The starting design is an antibody Fv that sits across two helices and the C-terminal segment of an R3H domain-containing protein from Gongylonema pulchrum. All structures and binding outcomes here are computed predictions, untested by experiment.

Target: MHKNAKDRHMLLQLEEHMIKLVKDPERNSQKFPAMSSYNRMLVHRVAAFFGLDHNVDQNGTAVVVNKTSHTRLFWTCL

Starting design: VH: EVQLVESGGGLVQPGGSLRLSCAASGLTISSYEMSWVRQAPGKGLEWVSVFSKSGTTYNADSVKGRFTISRDNSKNTLYLQMNSLRAEDTAVYYCARQQVLYDFDVWGQGTTVTVSS VL: DIQMTQSPSSLSASVGDRVTITCRASQSIYSIINWYQQKPGKAPKLLIYAIDFLESGVPSRFSGSGSGTDFTLTISSLQPEDFAIYYCQEVDAERNKFTFGPGTKVDIK

Predicted structure:
Amino acid sequence: MHKNAKDRHMLLQLEEHMIKLVKDPERNSQKFPAMSSYNRMLVHRVAAFFGLDHNVDQNGTAVVVNKTSHTRLFWTCL
Amino acid sequence: EVQLVESGGGLVQPGGSLRLSCAASGLTISSYEMSWVRQAPGKGLEWVSVFSKSGTTYNADSVKGRFTISRDNSKNTLYLQMNSLRAEDTAVYYCARQQVLYDFDVWGQGTTVTVSS
Amino acid sequence: DIQMTQSPSSLSASVGDRVTITCRASQSIYSIINWYQQKPGKAPKLLIYAIDFLESGVPSRFSGSGSGTDFTLTISSLQPEDFAIYYCQEVDAERNKFTFGPGTKVDIK
């Protein structure tokens, strides 16, 4: 609630990274920097929006997203 | 403070035309997906058209071929050109800003379009 | 085709009641649901975005939850200013459109 402007900025940056990943035929995954549990939740939500798998690394602090057969761009991104 | 102000509504006969305007202040409209959403009297919300950040436009099937959304960045204004109007187009028309996950987080007050003989 | 629905279409409740409104999305995978409040003669107001994120300035008694096709808006303790119509909304990526539910009217009992 109280961090809405920061959350929306973070969501925008995550969207840009996800679009770049989805459009890049040479990459199938993206590892994000270690971050708070709250910010990892934002990564998980955006990844789900694009149909990417999203798992945490061995340390539980960074999210790794991977392309799947359901991965897609929304029409506004095309 | 972010504001969207719609204008241009009015009474028009079937087959007529109107152009709606949405003047924005406190935001740069070219940085966002911008939509028109309408509400017929006593009814729910219906998305009408979007102008994407990339400049691509999309219309709902109910208005495809009759309505054209456009944007003038120098005036920070969104437009909806409505042609071949029908009685079922009677509604309050809202201009709305969409955020990255396409929630409509800022709305104007609406402008009323009445299509009647 | 599966259409977006809301239930109930209307309800009556007293101040202090816990209110639950449900929304069924038109698609079963990766649904994003936003929630809006609309009072008579006013524009809709965003309450909840991306299933469960509370919009800035919205009271904490509002919450969202859900997954798959089923999503819920909850008002933990209804206040006099909460009598309104509530809409859910999805991004329909398969059909290239934005879709609102039919609305749920919350009235004073």
């Amino acid at each position: 609630m109280h961090k809405n402007a920061k959350d929306r900025h973070m969501l925008l940056q995550l969207e840009e990274h996800m679009i770049k990943l989805v459009k890049d035929p040479e990459r199938n995954s993206q590892k994000f920097p270690a971050m708070s549990s709250y910010n990892r939740m934002l990564v998980h939500r955006v990844a789900a929006f694009f149909g990417l798998d999203h798992n945490v690394d061995q340390n539980g602090t960074a999210v790794v997203v991977n392309k799947t057969s359901h991965t897609r761009l929304f029409w506004t991104c095309l | 403070e972010v504001q969207l102000v719609e204008s241009g509504g009015g009474l028009v006969q079937p087959g007529g035309s109107l152009r709606l305007s949405c003047a924005a202040s406190g935001l740069t409209i070219s940085s966002y997906e911008m939509s028109w959403v309408r509400q017929a009297p006593g009814k729910g919300l219906e998305w009408v058209s979007v102008f994407s950040k990339s400049g691509t436009t999309y219309n709902a099937d109910s208005v495809k071929g009759r309505f054209t959304i456009s944007r003038d960045n120098s005036k920070n204004t969104l437009y909806l050109q409505m042609n071949s109007l029908r009685a079922e187009d009677t509604a309050v028309y809202y201009c709305a800003r969409q955020q990255v996950l396409y929630d409509f987080d800022v709305w104007g007050q609406g402008t009323t379009v009445t299509v009647s003989s | 085709d599966i259409q977006m629905t809301q239930s109930p279409s209307s309800l009556s409740a007293s101040v202090g009641d816990r209110v639950t409104i449900t929304c069924r999305a038109s698609q079963s995978i990766y649904s994003i649901i936003n929630w809006y409040q609309q009072k008579p003669g006013k524009a809709p107001k965003l309450l909840i975005y991306a299933i469960d994120f509370l919009e800035s300035g919205v009271p904490s008694r509002f919450s969202g939850s859900g997954s798959g096709t089923d999503f819920t808006l909850t008002i933990s303790s209804l206040q006099p200013e909460d009598f309104a119509i509530y809409y859910c909304q999805e991004v329909d990526a398969e059909r290239n459109k934005f879709t609102f539910g039919p609305g749920t009217k919350v009235d004073i009992k």

Numbering is sequential along each chain. Binder residues are marked VH or VL; unmarked residues belong to the target. CDR-H3 reaches Leu11, Phe49 and Phe74, CDR-H2 and CDR-L3 flank Trp75, and both chains form salt bridges with Arg8. Each design is compared with the template, the best design so far.

Design 1, VL p.Ile29Leu + p.Phe53Tyr, is expected to be a weaker binder. VL Ile29 grazes His70 in the template, and VL Phe53 lies against Met41, Leu42 and Arg45. A hydroxyl may suit that largely nonpolar patch poorly, but the variant cannot be placed reliably.

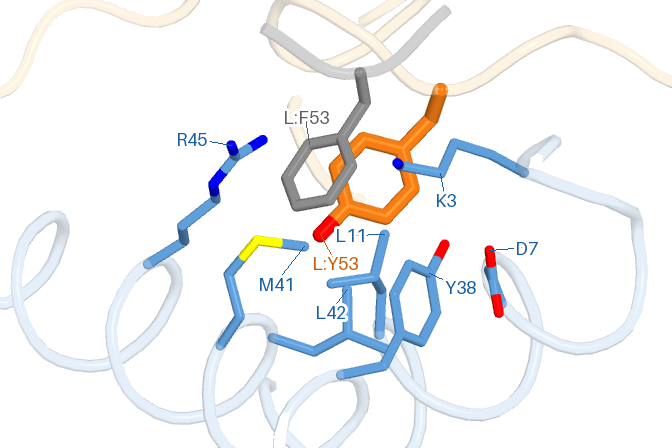
VL p.Phe53Tyr near Met41, Leu42 and Arg45, with the old side chain gray, the new one orange and target residues blue. Throughout, dashed lines are the polar contacts of just the one model drawn; the text counts only contacts that most of the models share.

Design 2, VH p.Tyr32Asn + p.Tyr58Ala + p.Gln99Arg with VL p.Ala93Val, is expected to bind far more weakly. No dependable pose emerges. Possible causes include removing the VH Tyr58 ring from Trp75 and putting a positive charge at VH 99, beside Arg8.

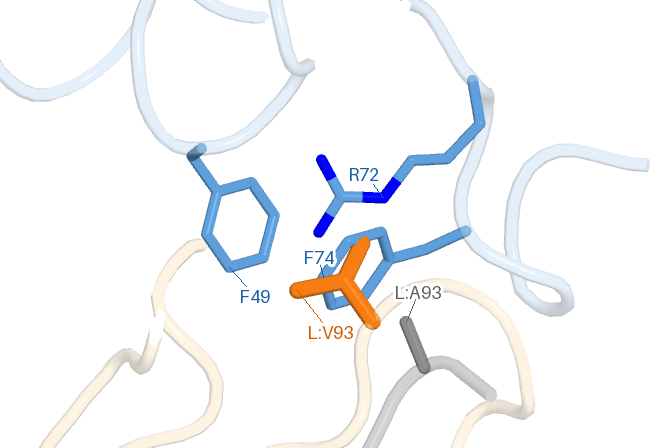
VL p.Ala93Val, overlaid on the earlier pose, near Phe49, Arg72 and Phe74.

Design 3, VH p.Ser54Arg, is expected to be a stronger binder and becomes the template. The CDR-H2 serine only brushes Thr76, whereas arginine hydrogen-bonds to its backbone and rests against Cys77. A long hydrogen-bond donor seems well suited to reaching the target's tail.

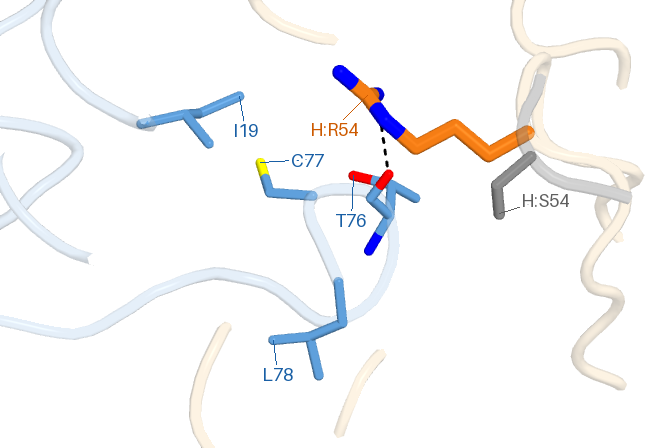
VH p.Ser54Arg near Thr76, Cys77 and Leu78.

With VH p.Glu33Tyr + p.Gln99Glu, design 4 is predicted to bind more weakly. VH Glu99 still meets Arg8, but forms no salt bridge. VH Tyr33 gives up glutamate's contact with Thr76, as do VH Ser52 and Tyr102, and the VH Arg54 hydrogen bond disappears. The ring may displace the tail.

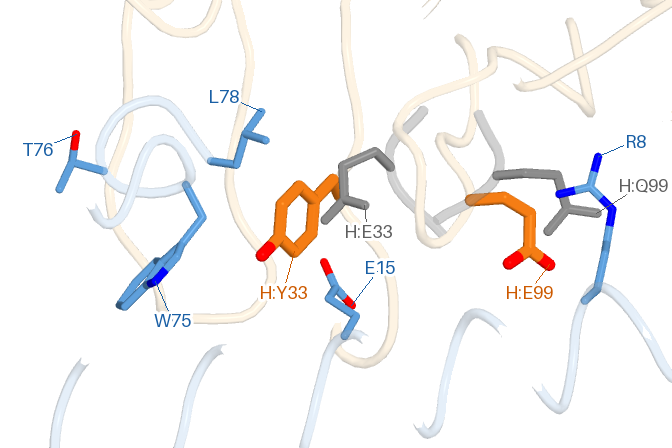
VH p.Glu33Tyr + p.Gln99Glu near Arg8, Trp75 and Thr76.

Design 5, VL p.Tyr30Glu + p.Asp52Thr + p.Phe53Leu + p.Asp92Arg, is expected to bind more strongly, and all four edits enter the template. VL Glu30 trades a broad aromatic contact for Ala48 alone, VL Thr52 replaces a salt bridge to Arg45 with a hydrogen bond, and VL Leu53 keeps only Leu42. VL Arg92 stays peripheral. The gain may arise elsewhere, as VH Trp47 now meets Trp75, while VH Tyr58 and Arg54 bond to the backbones of Trp75 and Leu78, respectively.

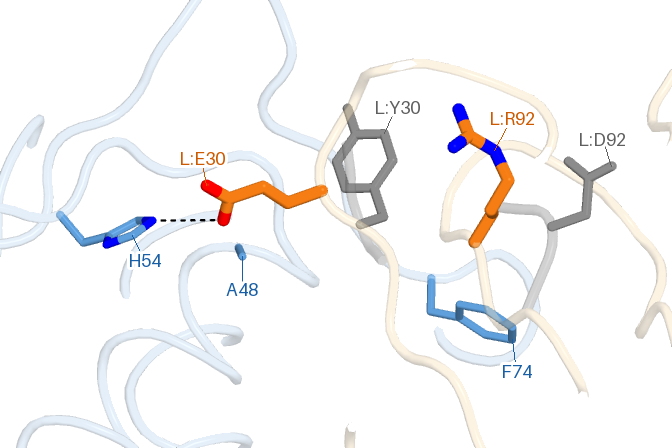
VL p.Tyr30Glu + p.Asp92Arg near Ala48, His54 and Phe74, with the old binder overlaid on the new pose.

VH p.Tyr102Asp makes design 6 a far weaker predicted binder. This CDR-H3 tyrosine nestles against Phe49 and Phe74 and hydrogen-bonds to Thr76. The variant's pose is uncertain, but a short, charged side chain probably cannot fill that aromatic site.

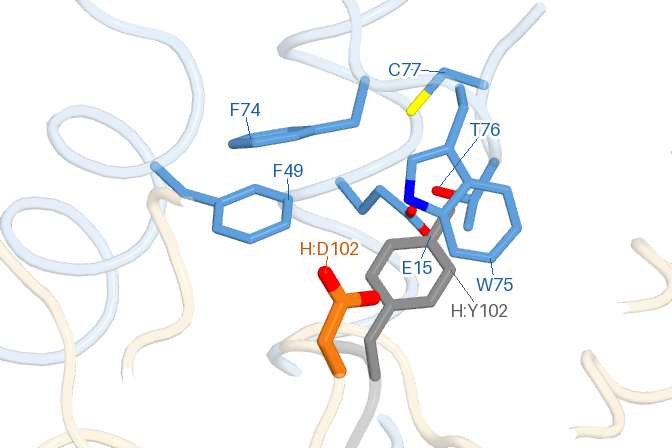
VH p.Tyr102Asp near Phe49, Phe74 and Thr76.

Design 7, VH p.Tyr58Pro with VL p.Glu30Ile + p.Val91Ile + p.Glu94Asp, is expected to bind about as well as the template, which stays. VH Pro58 still touches Trp75 but loses the bond to its backbone, while VL Asn96 gains one. VL Ile30 shifts to Phe49, VL Ile91 keeps Phe49 and Phe74, and VL Asp94 recedes from Arg72. These changes may cancel.

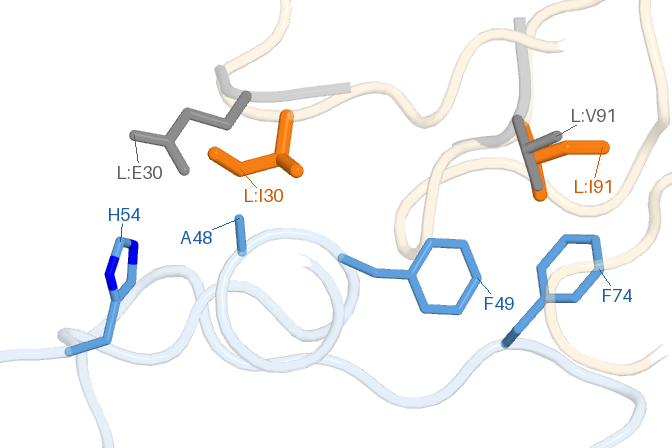
VL p.Glu30Ile + p.Val91Ile near Ala48, Phe49 and Phe74.

For design 8, VH p.Ser52Phe, weaker binding is expected. The ring adds Phe74 to serine's contact with Thr76, but VH Trp47 and Val50 lose Trp75, and VH Arg54 loses Cys77. The extra bulk apparently pushes the tail off its neighbours.

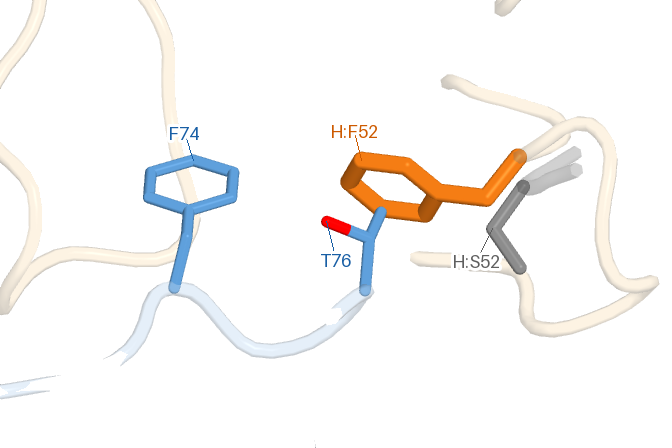
VH p.Ser52Phe near Phe74 and Thr76.

Design 9, VH p.Tyr102Met + p.Asp105Trp, leaves predicted binding essentially unchanged and is not adopted. VH Met102 contacts Phe74 and Thr76 but lacks tyrosine's hydrogen bond and contact with Phe49. VH Trp105 leans on Arg8, which aspartate hardly reaches, and may compensate.

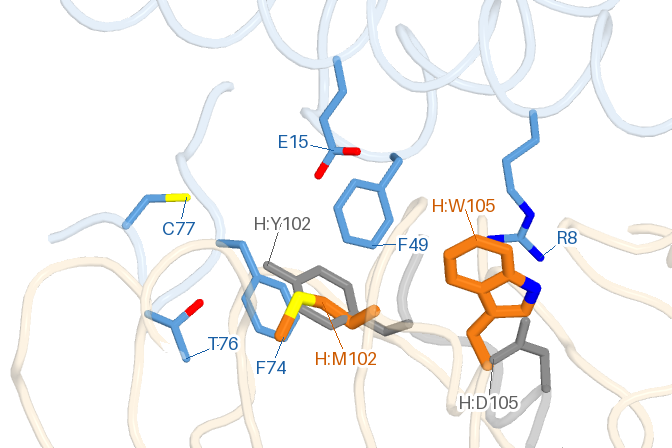
VH p.Tyr102Met + p.Asp105Trp near Arg8, Phe74 and Thr76.

Design 10, VL p.Tyr49Asn, is expected to be a far weaker binder. This framework tyrosine hydrogen-bonds to Asn4 and lies along Arg8 and Leu11. Asparagine makes no lasting contact, probably because it is too short, and distant VH contacts with the tail also lapse.

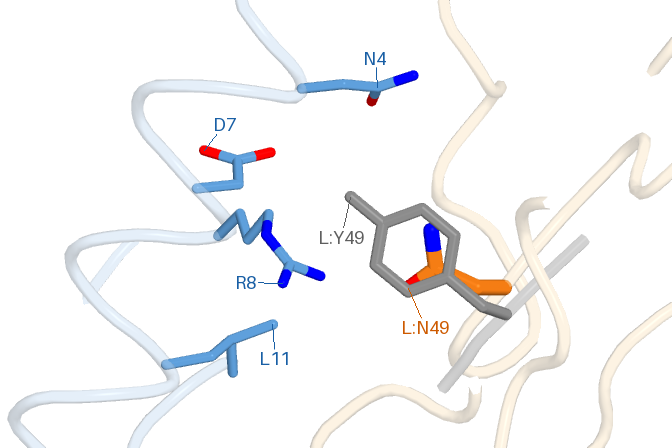
VL p.Tyr49Asn near Asn4, Arg8 and Leu11.

Design 11, VH p.Gln99Ile with VL p.Ala93Asn, is a stronger binder by prediction and replaces the template. VH Ile99 withdraws somewhat from Arg8. In CDR-L3, VL Asn93 keeps alanine's contact with Phe74, drops Arg72 and hydrogen-bonds to the backbone of Leu73 and Trp75. Those bonds plausibly explain the gain, although neither edit is tested alone.

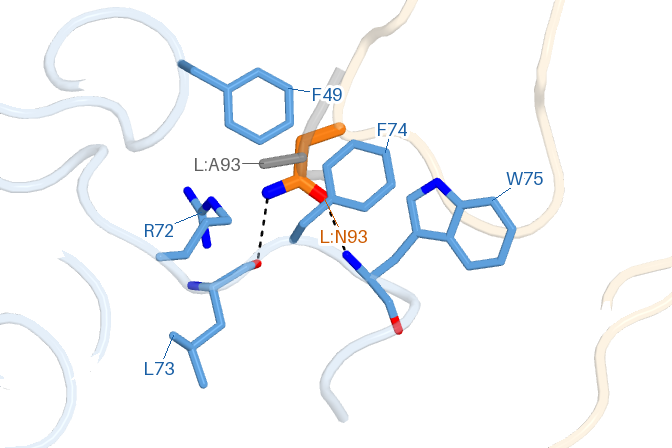
VL p.Ala93Asn near Leu73, Phe74 and Trp75.

Design 12, VH p.Tyr102Leu + p.Asp103Ser, is expected to bind more weakly. VH Leu102 retains Phe49 and Phe74 but not Thr76, and VH Ser103 forfeits the salt bridge to Arg8. Either loss could be responsible.

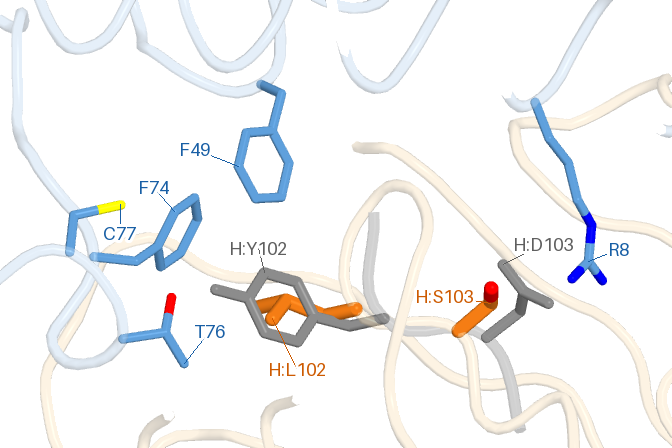
VH p.Tyr102Leu + p.Asp103Ser near Arg8, Phe49 and Phe74.

VL p.Ser56Gly + p.Arg92Ile gives design 13, a weaker predicted binder. VL Gly56 loosens serine's contact with Asn4, VL 92 remains marginal, and VH Trp47 loses Trp75. These modest changes identify no clear cause.

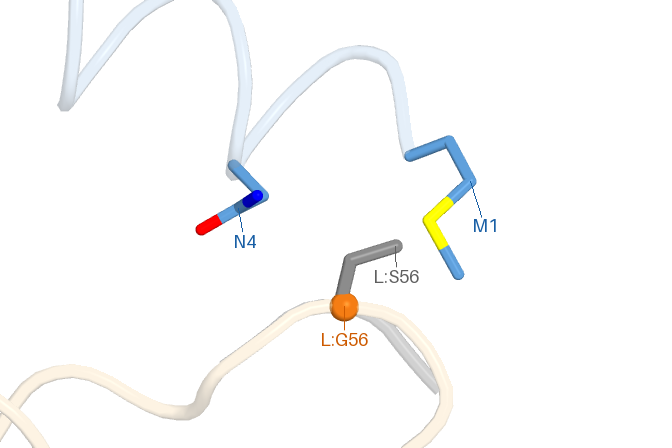
VL p.Ser56Gly near Met1 and Asn4.

Design 14, VH p.Tyr102Ser with VL p.Arg95Val, is expected to bind far more weakly. VH Ser102 loses Phe49 and Thr76 and only skims Phe74, while VL Val95 keeps little of arginine's contact with Trp75. Both shorter side chains probably leave aromatic target surface uncovered.

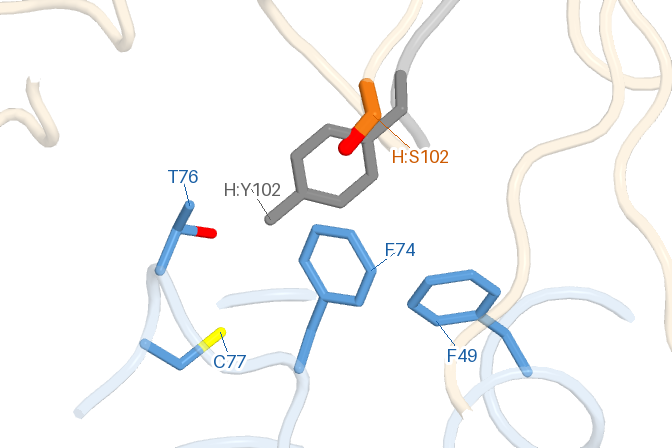
VH p.Tyr102Ser near Phe49, Phe74 and Thr76.

For design 15, VL p.Ile51Ser + p.Leu53Gln + p.Glu55Asn + p.Arg92His, the expectation is a far weaker binder. VL Ser51 releases Arg45, VL Gln53 swaps Leu42 for a hydrogen bond to Tyr38, and VL Asn55 reduces the Arg8 salt bridge to a hydrogen bond. VL His92 contributes little. Neutral polar groups seem poor substitutes for this combination of packing and charge in CDR-L2.

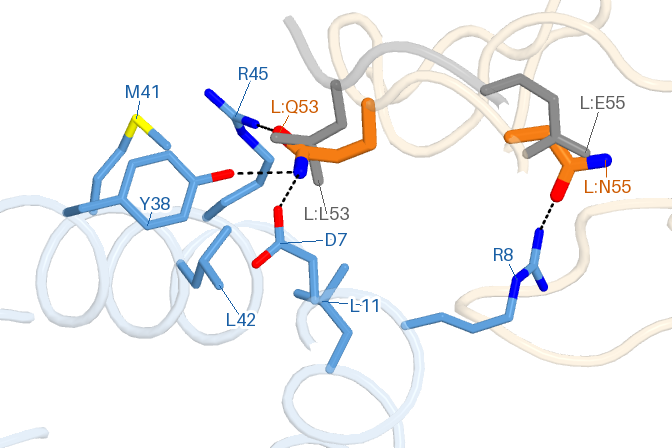
VL p.Leu53Gln + p.Glu55Asn near Arg8, Tyr38 and Leu42.

Design 16, VH p.Glu33Asn + p.Thr56Ile, is expected to be a weaker binder. VH Ile56 settles against Trp75 and Leu78, improving on threonine's faint contacts, and VH 33 remains at the edge of Thr76. However, VH Tyr58 loses Thr76, VH Leu101 loses Leu11, and VL Asn93 loses its bond to Leu73.

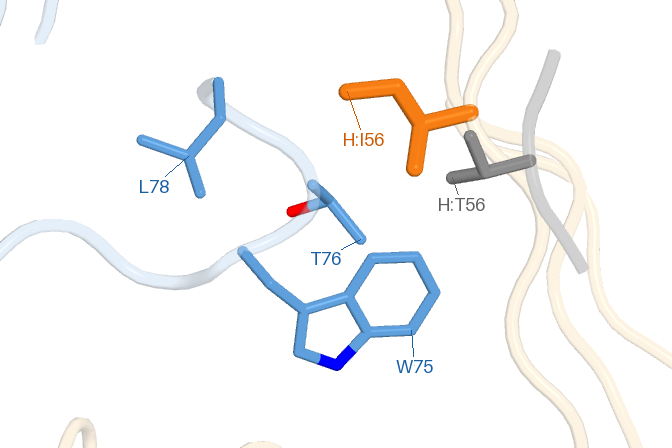
VH p.Thr56Ile near Trp75, Thr76 and Leu78.

Design 17, VH p.Glu33Asn alone, is also predicted to bind more weakly, so this edit could account for the preceding result. Its slight contact with Thr76 is unchanged and offers no explanation. The Leu11 and Leu73 losses recur, suggesting an indirect effect.

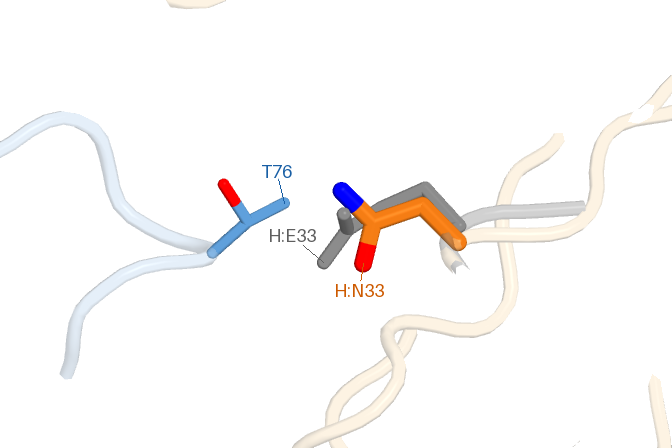
VH p.Glu33Asn near Thr76.

Design 18, VH p.Ile99Leu with VL p.Glu30Tyr + p.Leu53Phe + p.Phe98Leu, is expected to be a far weaker binder. VH Leu99 engages Arg8, and the restored rings at VL 30 and 53 broaden their contacts. However, VL Leu98 loses Phe74 and Trp75, and VH Arg97 approaches the like-charged Arg8. These costs may outweigh the added packing.

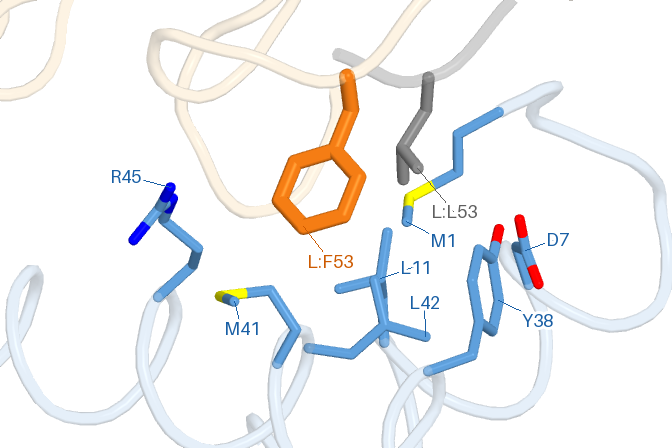
VL p.Leu53Phe near Met41, Leu42 and Arg45.

The best overall is design 11, which carries VH p.Ser54Arg + p.Gln99Ile and VL p.Tyr30Glu + p.Asp52Thr + p.Phe53Leu + p.Asp92Arg + p.Ala93Asn. It is expected to be a far stronger binder than the starting design, and its interface is modelled with confidence.

Final design: VH: EVQLVESGGGLVQPGGSLRLSCAASGLTISSYEMSWVRQAPGKGLEWVSVFSKRGTTYNADSVKGRFTISRDNSKNTLYLQMNSLRAEDTAVYYCARQIVLYDFDVWGQGTTVTVSS VL: DIQMTQSPSSLSASVGDRVTITCRASQSIESIINWYQQKPGKAPKLLIYAITLLESGVPSRFSGSGSGTDFTLTISSLQPEDFAIYYCQEVRNERNKFTFGPGTKVDIK

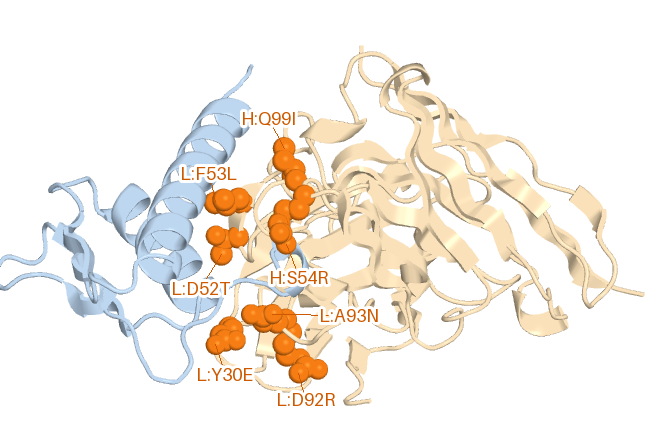
The final complex, with the target pale blue, the binder pale orange and side chains differing from the start as orange spheres.

Against this target, the predictions favor covering Phe49, Phe74 and Trp75 with large hydrophobic side chains, notably VH Tyr102 and probably VL Phe98. They also favor hydrogen bonds to the C-terminal backbone, from VH Arg54 and likely VL Asn93. On the N-terminal helix, they support keeping VL Tyr49, with acidic VH Asp103 and VL Glu55 facing Arg8, although those acids are only changed alongside other edits. They disfavor small polar residues at VH 102 or VL 49, a bulky ring at VH 52, replacement of VH Glu33 and, tentatively, positive charge near Arg8. Added contact appears unhelpful when it disturbs the hold on the target's tail.